# A nanobody against a dioxygenase ferredoxin subunit

The target is the ferredoxin subunit of bifunctional 3-phenylpropionate/cinnamic acid dioxygenase.

Target sequence: MTAESSSENTRWVRVCAVGDLDDDDAVRLDSRPPVSVFRSNGEYFCVDDTCTHETYSLADGWIENCVVECPLHMAKFCLRTGRPLNPPATTAVGTHPVRIEGGDIHVGLPDSYELKEGARSGTA

Starting nanobody, numbered sequentially along the chain: QVQLVESGGGLVRTGGSLRLSCAASGSISSIFLVKWYRQAPGLQREWIATIASSGRTYYASSVEGRFTGSRENEETVYLYLNNLEPEDTAVYYCEVFLNRKKVSYWGQGTQVTVSS

All structures and binding effects described here are computed, not measured.

## CDR2 and the target's loops

The first mutant changes threonine 50 to leucine in the binder's CDR2, and its predicted binding improves. Thr50 makes no lasting contact, whereas Leu50 reaches the target's loop residues Tyr56, Pro71 and Leu72. A larger, nonpolar side chain probably suits this hydrophobic patch. The binder's Arg56 also stops resting against the target's like-charged Arg28. This mutant becomes the reference, the design against which new mutants are compared.

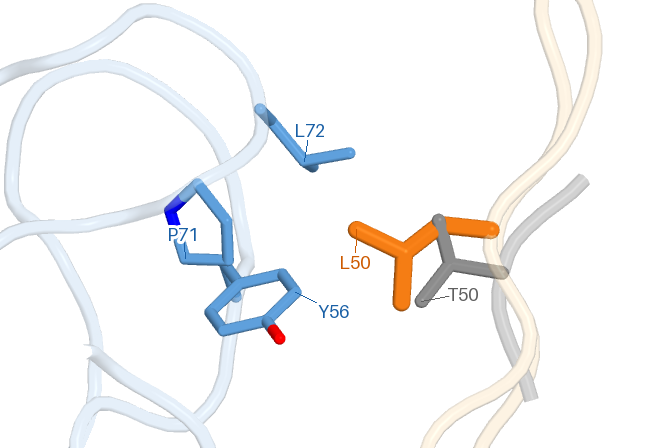
Threonine 50 to leucine, with the old side chain in gray, the new one in orange and the target's Tyr56, Pro71 and Leu72 in blue. Throughout, dashed lines are the polar contacts of just the one model drawn; the text counts only contacts that most of the models share.

Per the model, changing leucine 50 to threonine together with phenylalanine 97 to lysine in CDR3 severely impairs recognition. The reference has Leu50 on the hydrophobic patch and Phe97 against the target's Trp62, but the mutant cannot be placed reliably. Since the starting design forms an interface with Thr50, the charged Lys97 probably adds damage of its own.

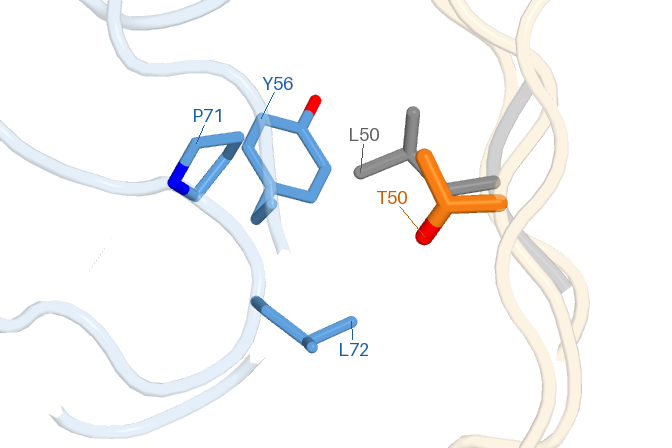
Leucine 50 to threonine, with the target's Tyr56, Pro71 and Leu72.

## CDR3, Trp62 and the nearby acidic residues

With lysine 102 to arginine, the binder is expected to bind less tightly. Lys102 lies against the target's Trp62 and Glu69, forming a salt bridge with the latter. Arginine keeps the bridge and the Trp62 contact, but fits less closely against Glu69 and comes near the target's Lys76. Repulsion between these positive charges may explain the loss.

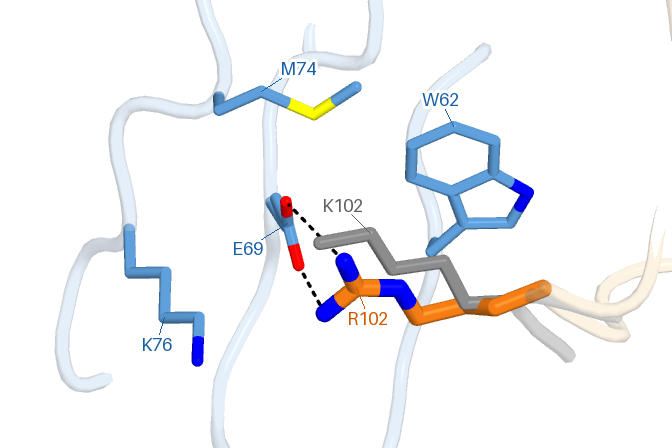
Lysine 102 to arginine, with the target's Trp62, Glu69, Met74 and Lys76.

Following arginine 100 to proline, the modelled complex is much less stable. Arg100 contacts the target's Asp25 and Ile63, forms a salt bridge with Asp25, and hydrogen-bonds to the backbone of Ala59 and Gly61. Proline, which has neither charge nor hydrogen-bond donors, only grazes the target's Trp62. Its ring may also distort CDR3.

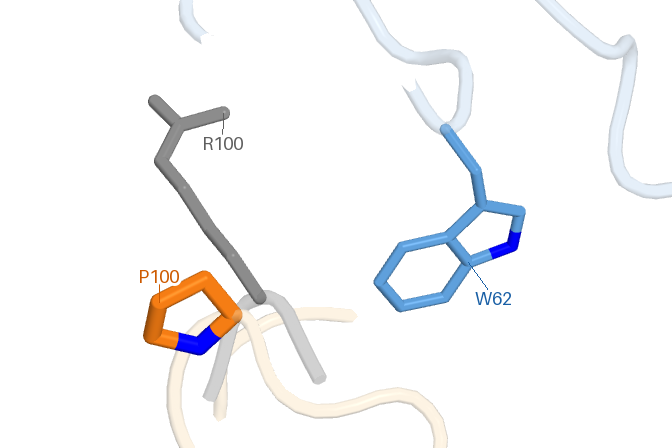
Arginine 100 to proline near the target's Trp62, with the old binder laid onto the new pose.

Predicted binding is impaired in the phenylalanine 97 to glutamate mutant. Glu97 still touches the target's Trp62 and even hydrogen-bonds to it, but the binder's Leu33 loses contact with that tryptophan. The new bond apparently does not repay the loss of an aromatic ring and the cost of drawing a charge away from water.

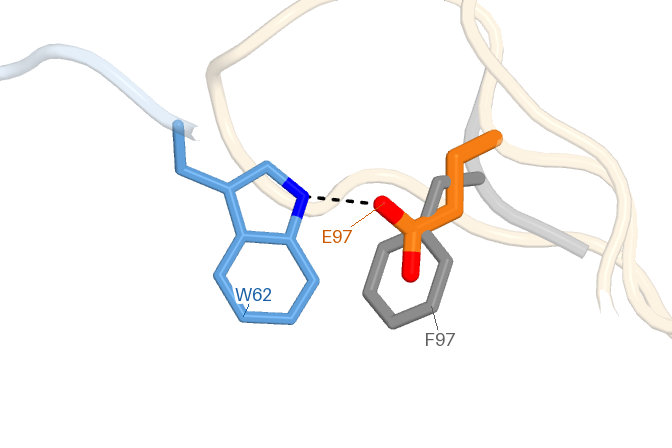
Phenylalanine 97 to glutamate, with the target's Trp62.

Per the model, arginine 100 to leucine greatly weakens recognition. Leu100 finds no stable partner in place of arginine's salt bridge and hydrogen bonds, and the binder's Tyr58 loses contact with the target's Leu72. Leucine leaves the backbone more freedom than proline does, so the missing arginine chemistry is the likelier common cause.

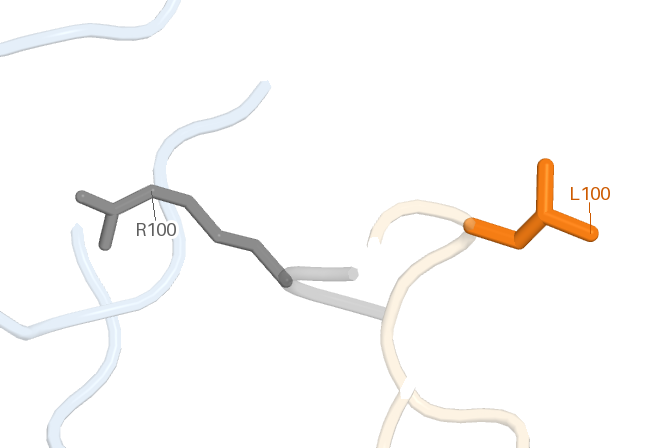
Arginine 100 to leucine, with the old binder laid onto the new pose and no target residue close enough to draw.

## The CDR1 and CDR2 face and its CDR3 neighbors

With arginine 56 to leucine and tyrosine 58 to aspartate, both in CDR2, the binder is expected to bind less tightly. Leu56 touches the target's Tyr56, giving up arginine's contact with Ser57 and salt bridge with Asp60. Asp58 keeps tyrosine's contact with the target's Leu72, but not its contact with Tyr56 or its hydrogen bond to the Ser57 backbone. The binder's Ala52 also leaves the target's Asp60, while its Lys101 settles against Asp24. A more negative CDR2 may suit this acidic surface poorly, though the replacements cannot be judged separately.

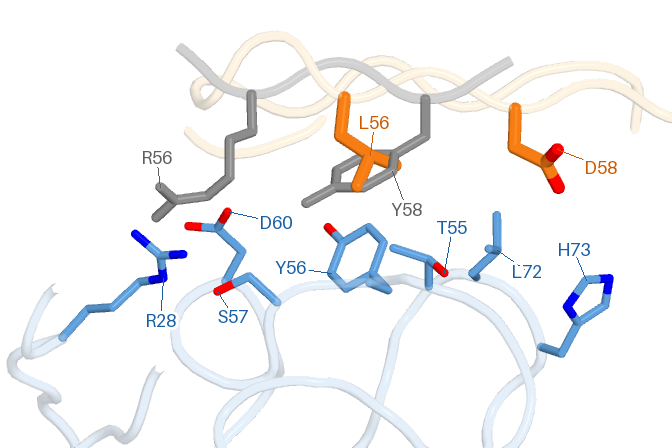
Arginine 56 to leucine and tyrosine 58 to aspartate, with target residues including Arg28, Tyr56, Ser57, Asp60 and Leu72.

Following leucine 33 to phenylalanine in CDR1, the predicted complex is far less stable. Both side chains touch the target's Trp62 and Pro71, so the contacts do not explain the drop. The rigid ring may be too bulky for this space.

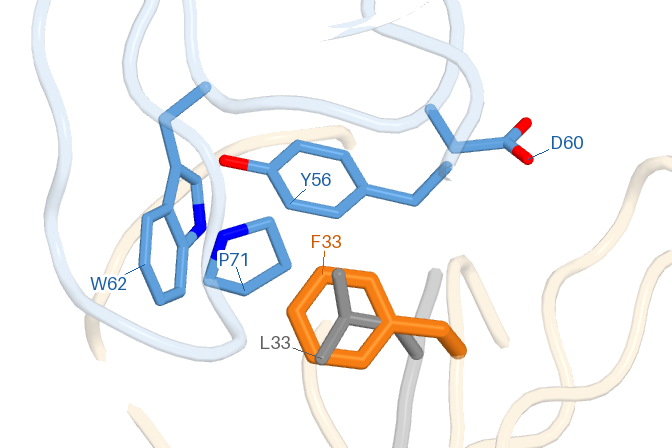
Leucine 33 to phenylalanine, with the target's Tyr56, Asp60, Trp62 and Pro71.

Predicted binding is severely impaired when leucine 50 to threonine is paired with arginine 100 to glycine. Thr50 merely brushes the target's Leu72, leaving Tyr56 and Pro71, and Gly100 retains none of arginine's interactions. Hydrophobic contact and a salt bridge disappear together, so their shares of the loss are unknown.

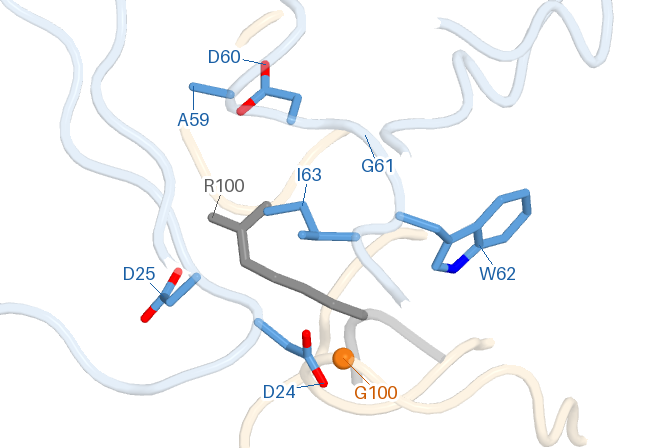
Arginine 100 to glycine, with target residues including Asp25, Ala59, Gly61 and Ile63.

Per the model, tyrosine 58 to glycine probably enhances recognition. Tyr58 touches the target's Tyr56 and Leu72 and hydrogen-bonds to the Ser57 backbone, whereas glycine only skims Leu72. Elsewhere, the binder's Arg56 gains contact with the target's Tyr56 and its Arg100 with Ala26, while its Leu33 leaves Trp62. The contacts offer no clear explanation, although removing the ring may let neighbors settle better. This mutant becomes the reference.

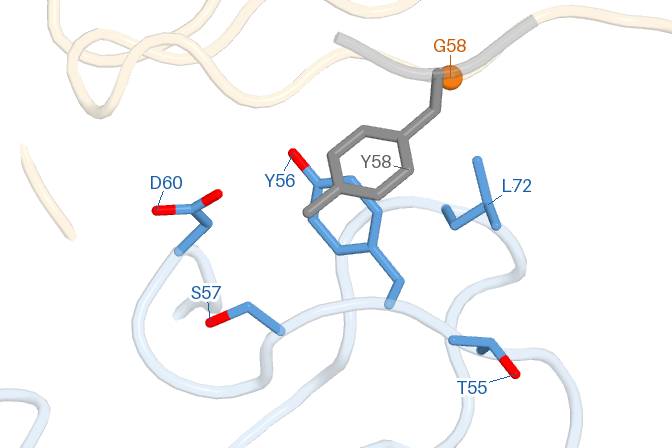
Tyrosine 58 to glycine, with target residues including Tyr56, Ser57 and Leu72.

With lysine 35 to leucine in CDR1 and lysine 101 to arginine in CDR3, the binder is expected to bind more tightly. Leu35 trades lysine's hydrogen bond to the target's Pro71 backbone for nonpolar contact with Trp62. Arg101 keeps the salt bridge to the target's Asp24 and also lies closely against it. The binder's Leu33 regains Trp62, and its Arg100 reaches Asp24. Either replacement could account for the gain, and both enter the reference.

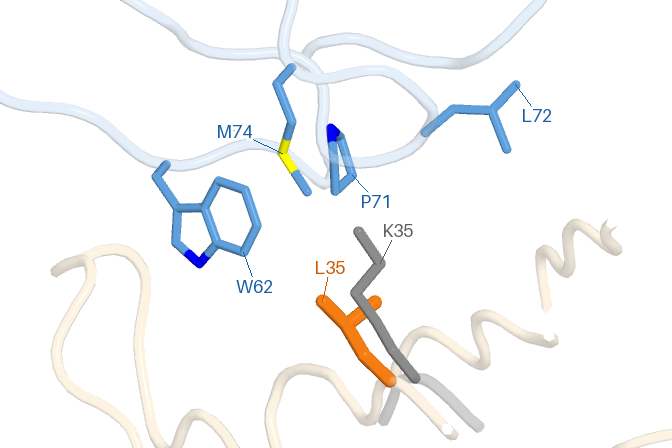
Lysine 35 to leucine, with the target's Trp62, Pro71, Leu72 and Met74.

## CDR3 along the target's strands

Following phenylalanine 97 to glutamate in this reference, the modelled complex is much less stable. Glu97 touches the target's Trp62, this time without a hydrogen bond. The binder's Arg100 loses contact with the target's Asp24, and its Lys102 loosens against Glu69, suggesting that the ring helps position CDR3.

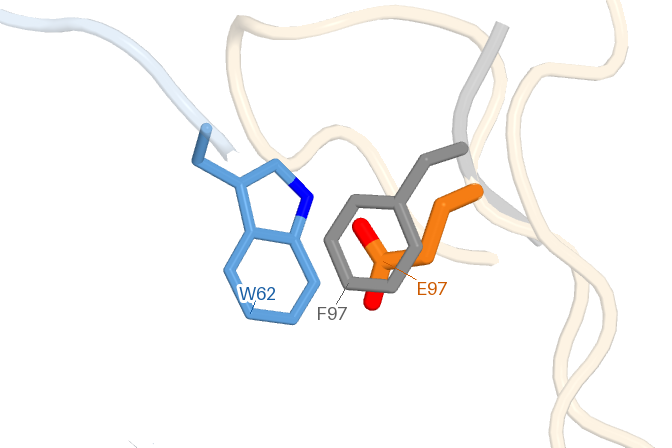
Phenylalanine 97 to glutamate, with the target's Trp62.

Predicted binding is strongly impaired in the lysine 102 to leucine mutant. Leucine preserves contact with the target's Trp62 but cannot pair with Glu69, and the binder's Arg100 slips from Asp24. Lysine seems to do two jobs, laying its carbon chain on the ring and offering its charged tip to the glutamate.

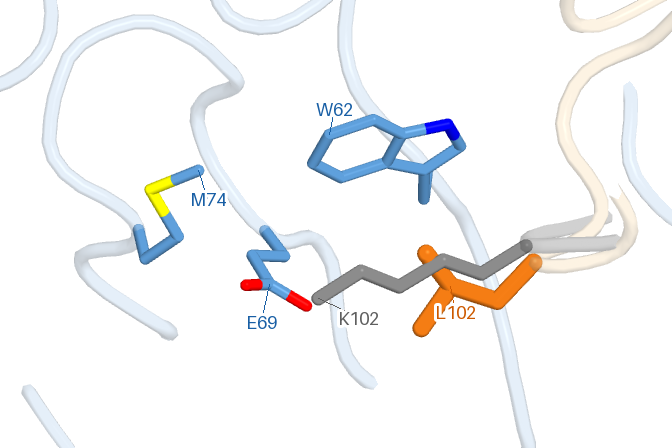
Lysine 102 to leucine, with the target's Trp62, Glu69 and Met74.

Per the model, arginine 100 to glycine on its own severely impairs recognition. In the reference, Arg100 spans the target's Asp24, Asp25, Ala26 and Ile63, forms a salt bridge with Asp25, and hydrogen-bonds to the Ala59 and Ile63 backbones. With glycine, no dependable binding arrangement emerges, which suggests that this arginine anchors the loop.

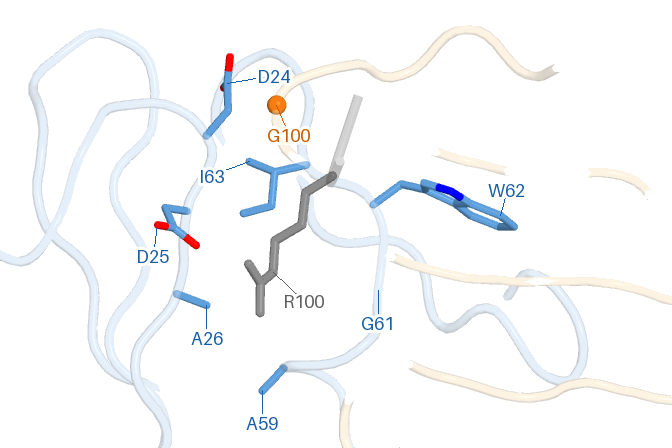
Arginine 100 to glycine, laid onto the earlier design's pose, with target residues including Asp24, Asp25, Ala59 and Ile63.

With phenylalanine 97 to valine, the binder is expected to bind far less tightly. Valine still touches the target's Trp62, but the binder's Arg100 and Lys102 lose close contact with Asp24 and Glu69, respectively. Since uncharged valine echoes glutamate, the ring's size and flat shape probably matter beyond its hydrophobicity.

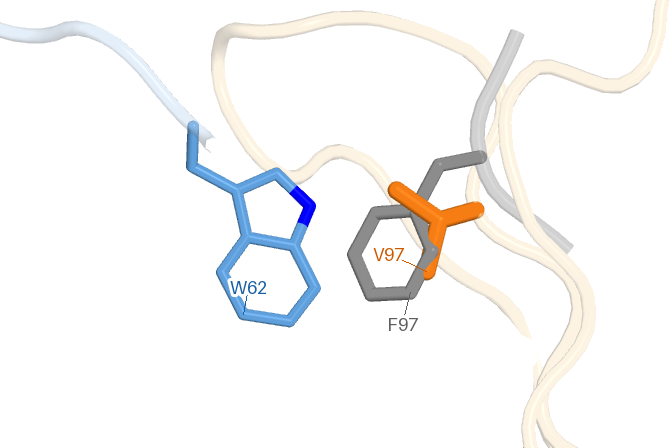
Phenylalanine 97 to valine, with the target's Trp62.

Following lysine 102 to proline, the predicted complex is much less stable. Proline keeps the target's Trp62 but forfeits the Glu69 salt bridge. The binder's Arg100 gains a hydrogen bond to the target's Gly61 backbone, yet its Leu35, Leu50 and Arg56 lose Trp62, Pro71 and Tyr56, respectively. A constrained backbone may spread the damage beyond the missing charge.

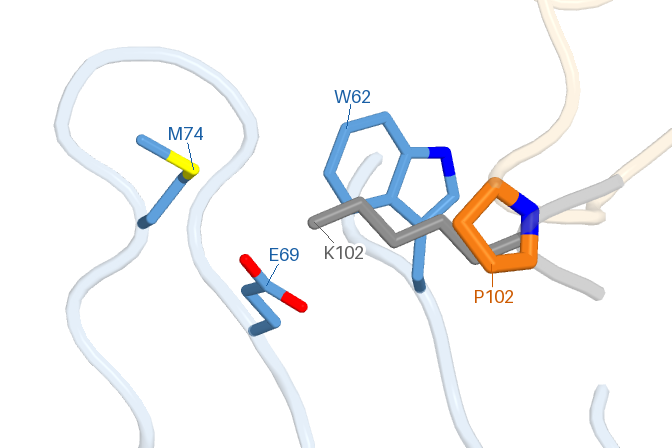
Lysine 102 to proline, with the target's Trp62, Glu69 and Met74.

## CDR1 beside Trp62 and Pro71

Predicted binding is impaired in the leucine 33 to isoleucine mutant. Isoleucine keeps the contacts with the target's Trp62 and Pro71, though the binder's Arg100 loses Asp24. The two side chains are isomers, so the different branching probably alters the fit.

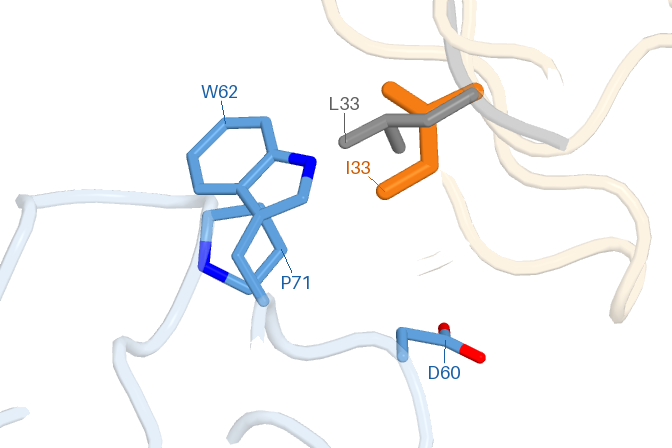
Leucine 33 to isoleucine, with the target's Asp60, Trp62 and Pro71.

Per the model, leucine 33 to proline with threonine 57 to alanine in CDR2 greatly weakens recognition. In the reference, Leu33 meets the target's Trp62 and Pro71, while Thr57 only brushes Tyr56. The mutant has no trustworthy placement. Proline is the likelier cause, given how sensitive position 33 is, but neither replacement is tested alone.

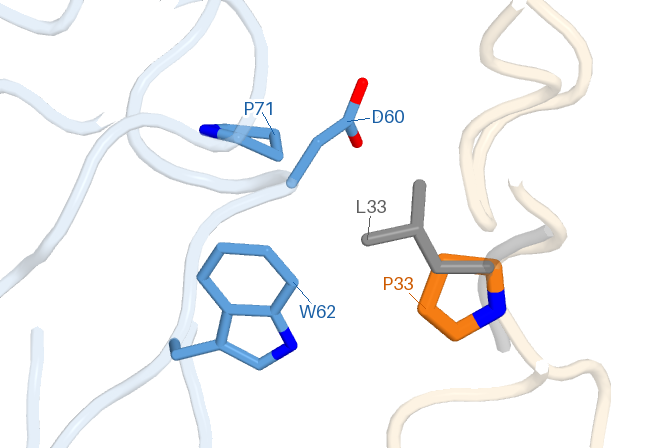
Leucine 33 to proline, laid onto the earlier design's pose, with the target's Asp60, Trp62 and Pro71.

## The whole interface

The best design carries lysine 35 to leucine, threonine 50 to leucine, tyrosine 58 to glycine and lysine 101 to arginine. It is predicted to bind far better than the starting nanobody, and its interface is modelled with confidence.

Final sequence: QVQLVESGGGLVRTGGSLRLSCAASGSISSIFLVLWYRQAPGLQREWIALIASSGRTGYASSVEGRFTGSRENEETVYLYLNNLEPEDTAVYYCEVFLNRRKVSYWGQGTQVTVSS

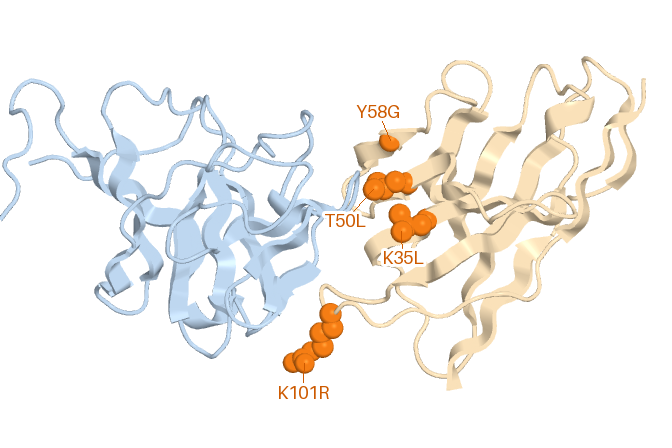
The whole final complex, with the target in pale blue, the binder in pale orange and the side chains that differ from the start as orange spheres.

The predictions favor a snug nonpolar cover for the target's Trp62, Pro71 and Tyr56. In the binder, that means an aromatic ring at 97 and leucines at 33 and 50. Leu35 fits this picture, although it is tested only alongside Arg101. Position 58 does better with glycine than with tyrosine.

Around this core, the predictions favor positive charges matched to the target's acidic residues: above all Arg100 for Asp25 and the nearby backbone, and Lys102 for Glu69. The binder's Arg101 and Arg56 pair with Asp24 and Asp60, though their separate contributions are untested.

The changes to avoid are removing the charge at 100 or 102, placing a charged or small residue at 97, and introducing proline at these contact positions. Even arginine at 102 and isoleucine at 33 lower predicted binding, so this target appears to select for side-chain shape as well as chemical class.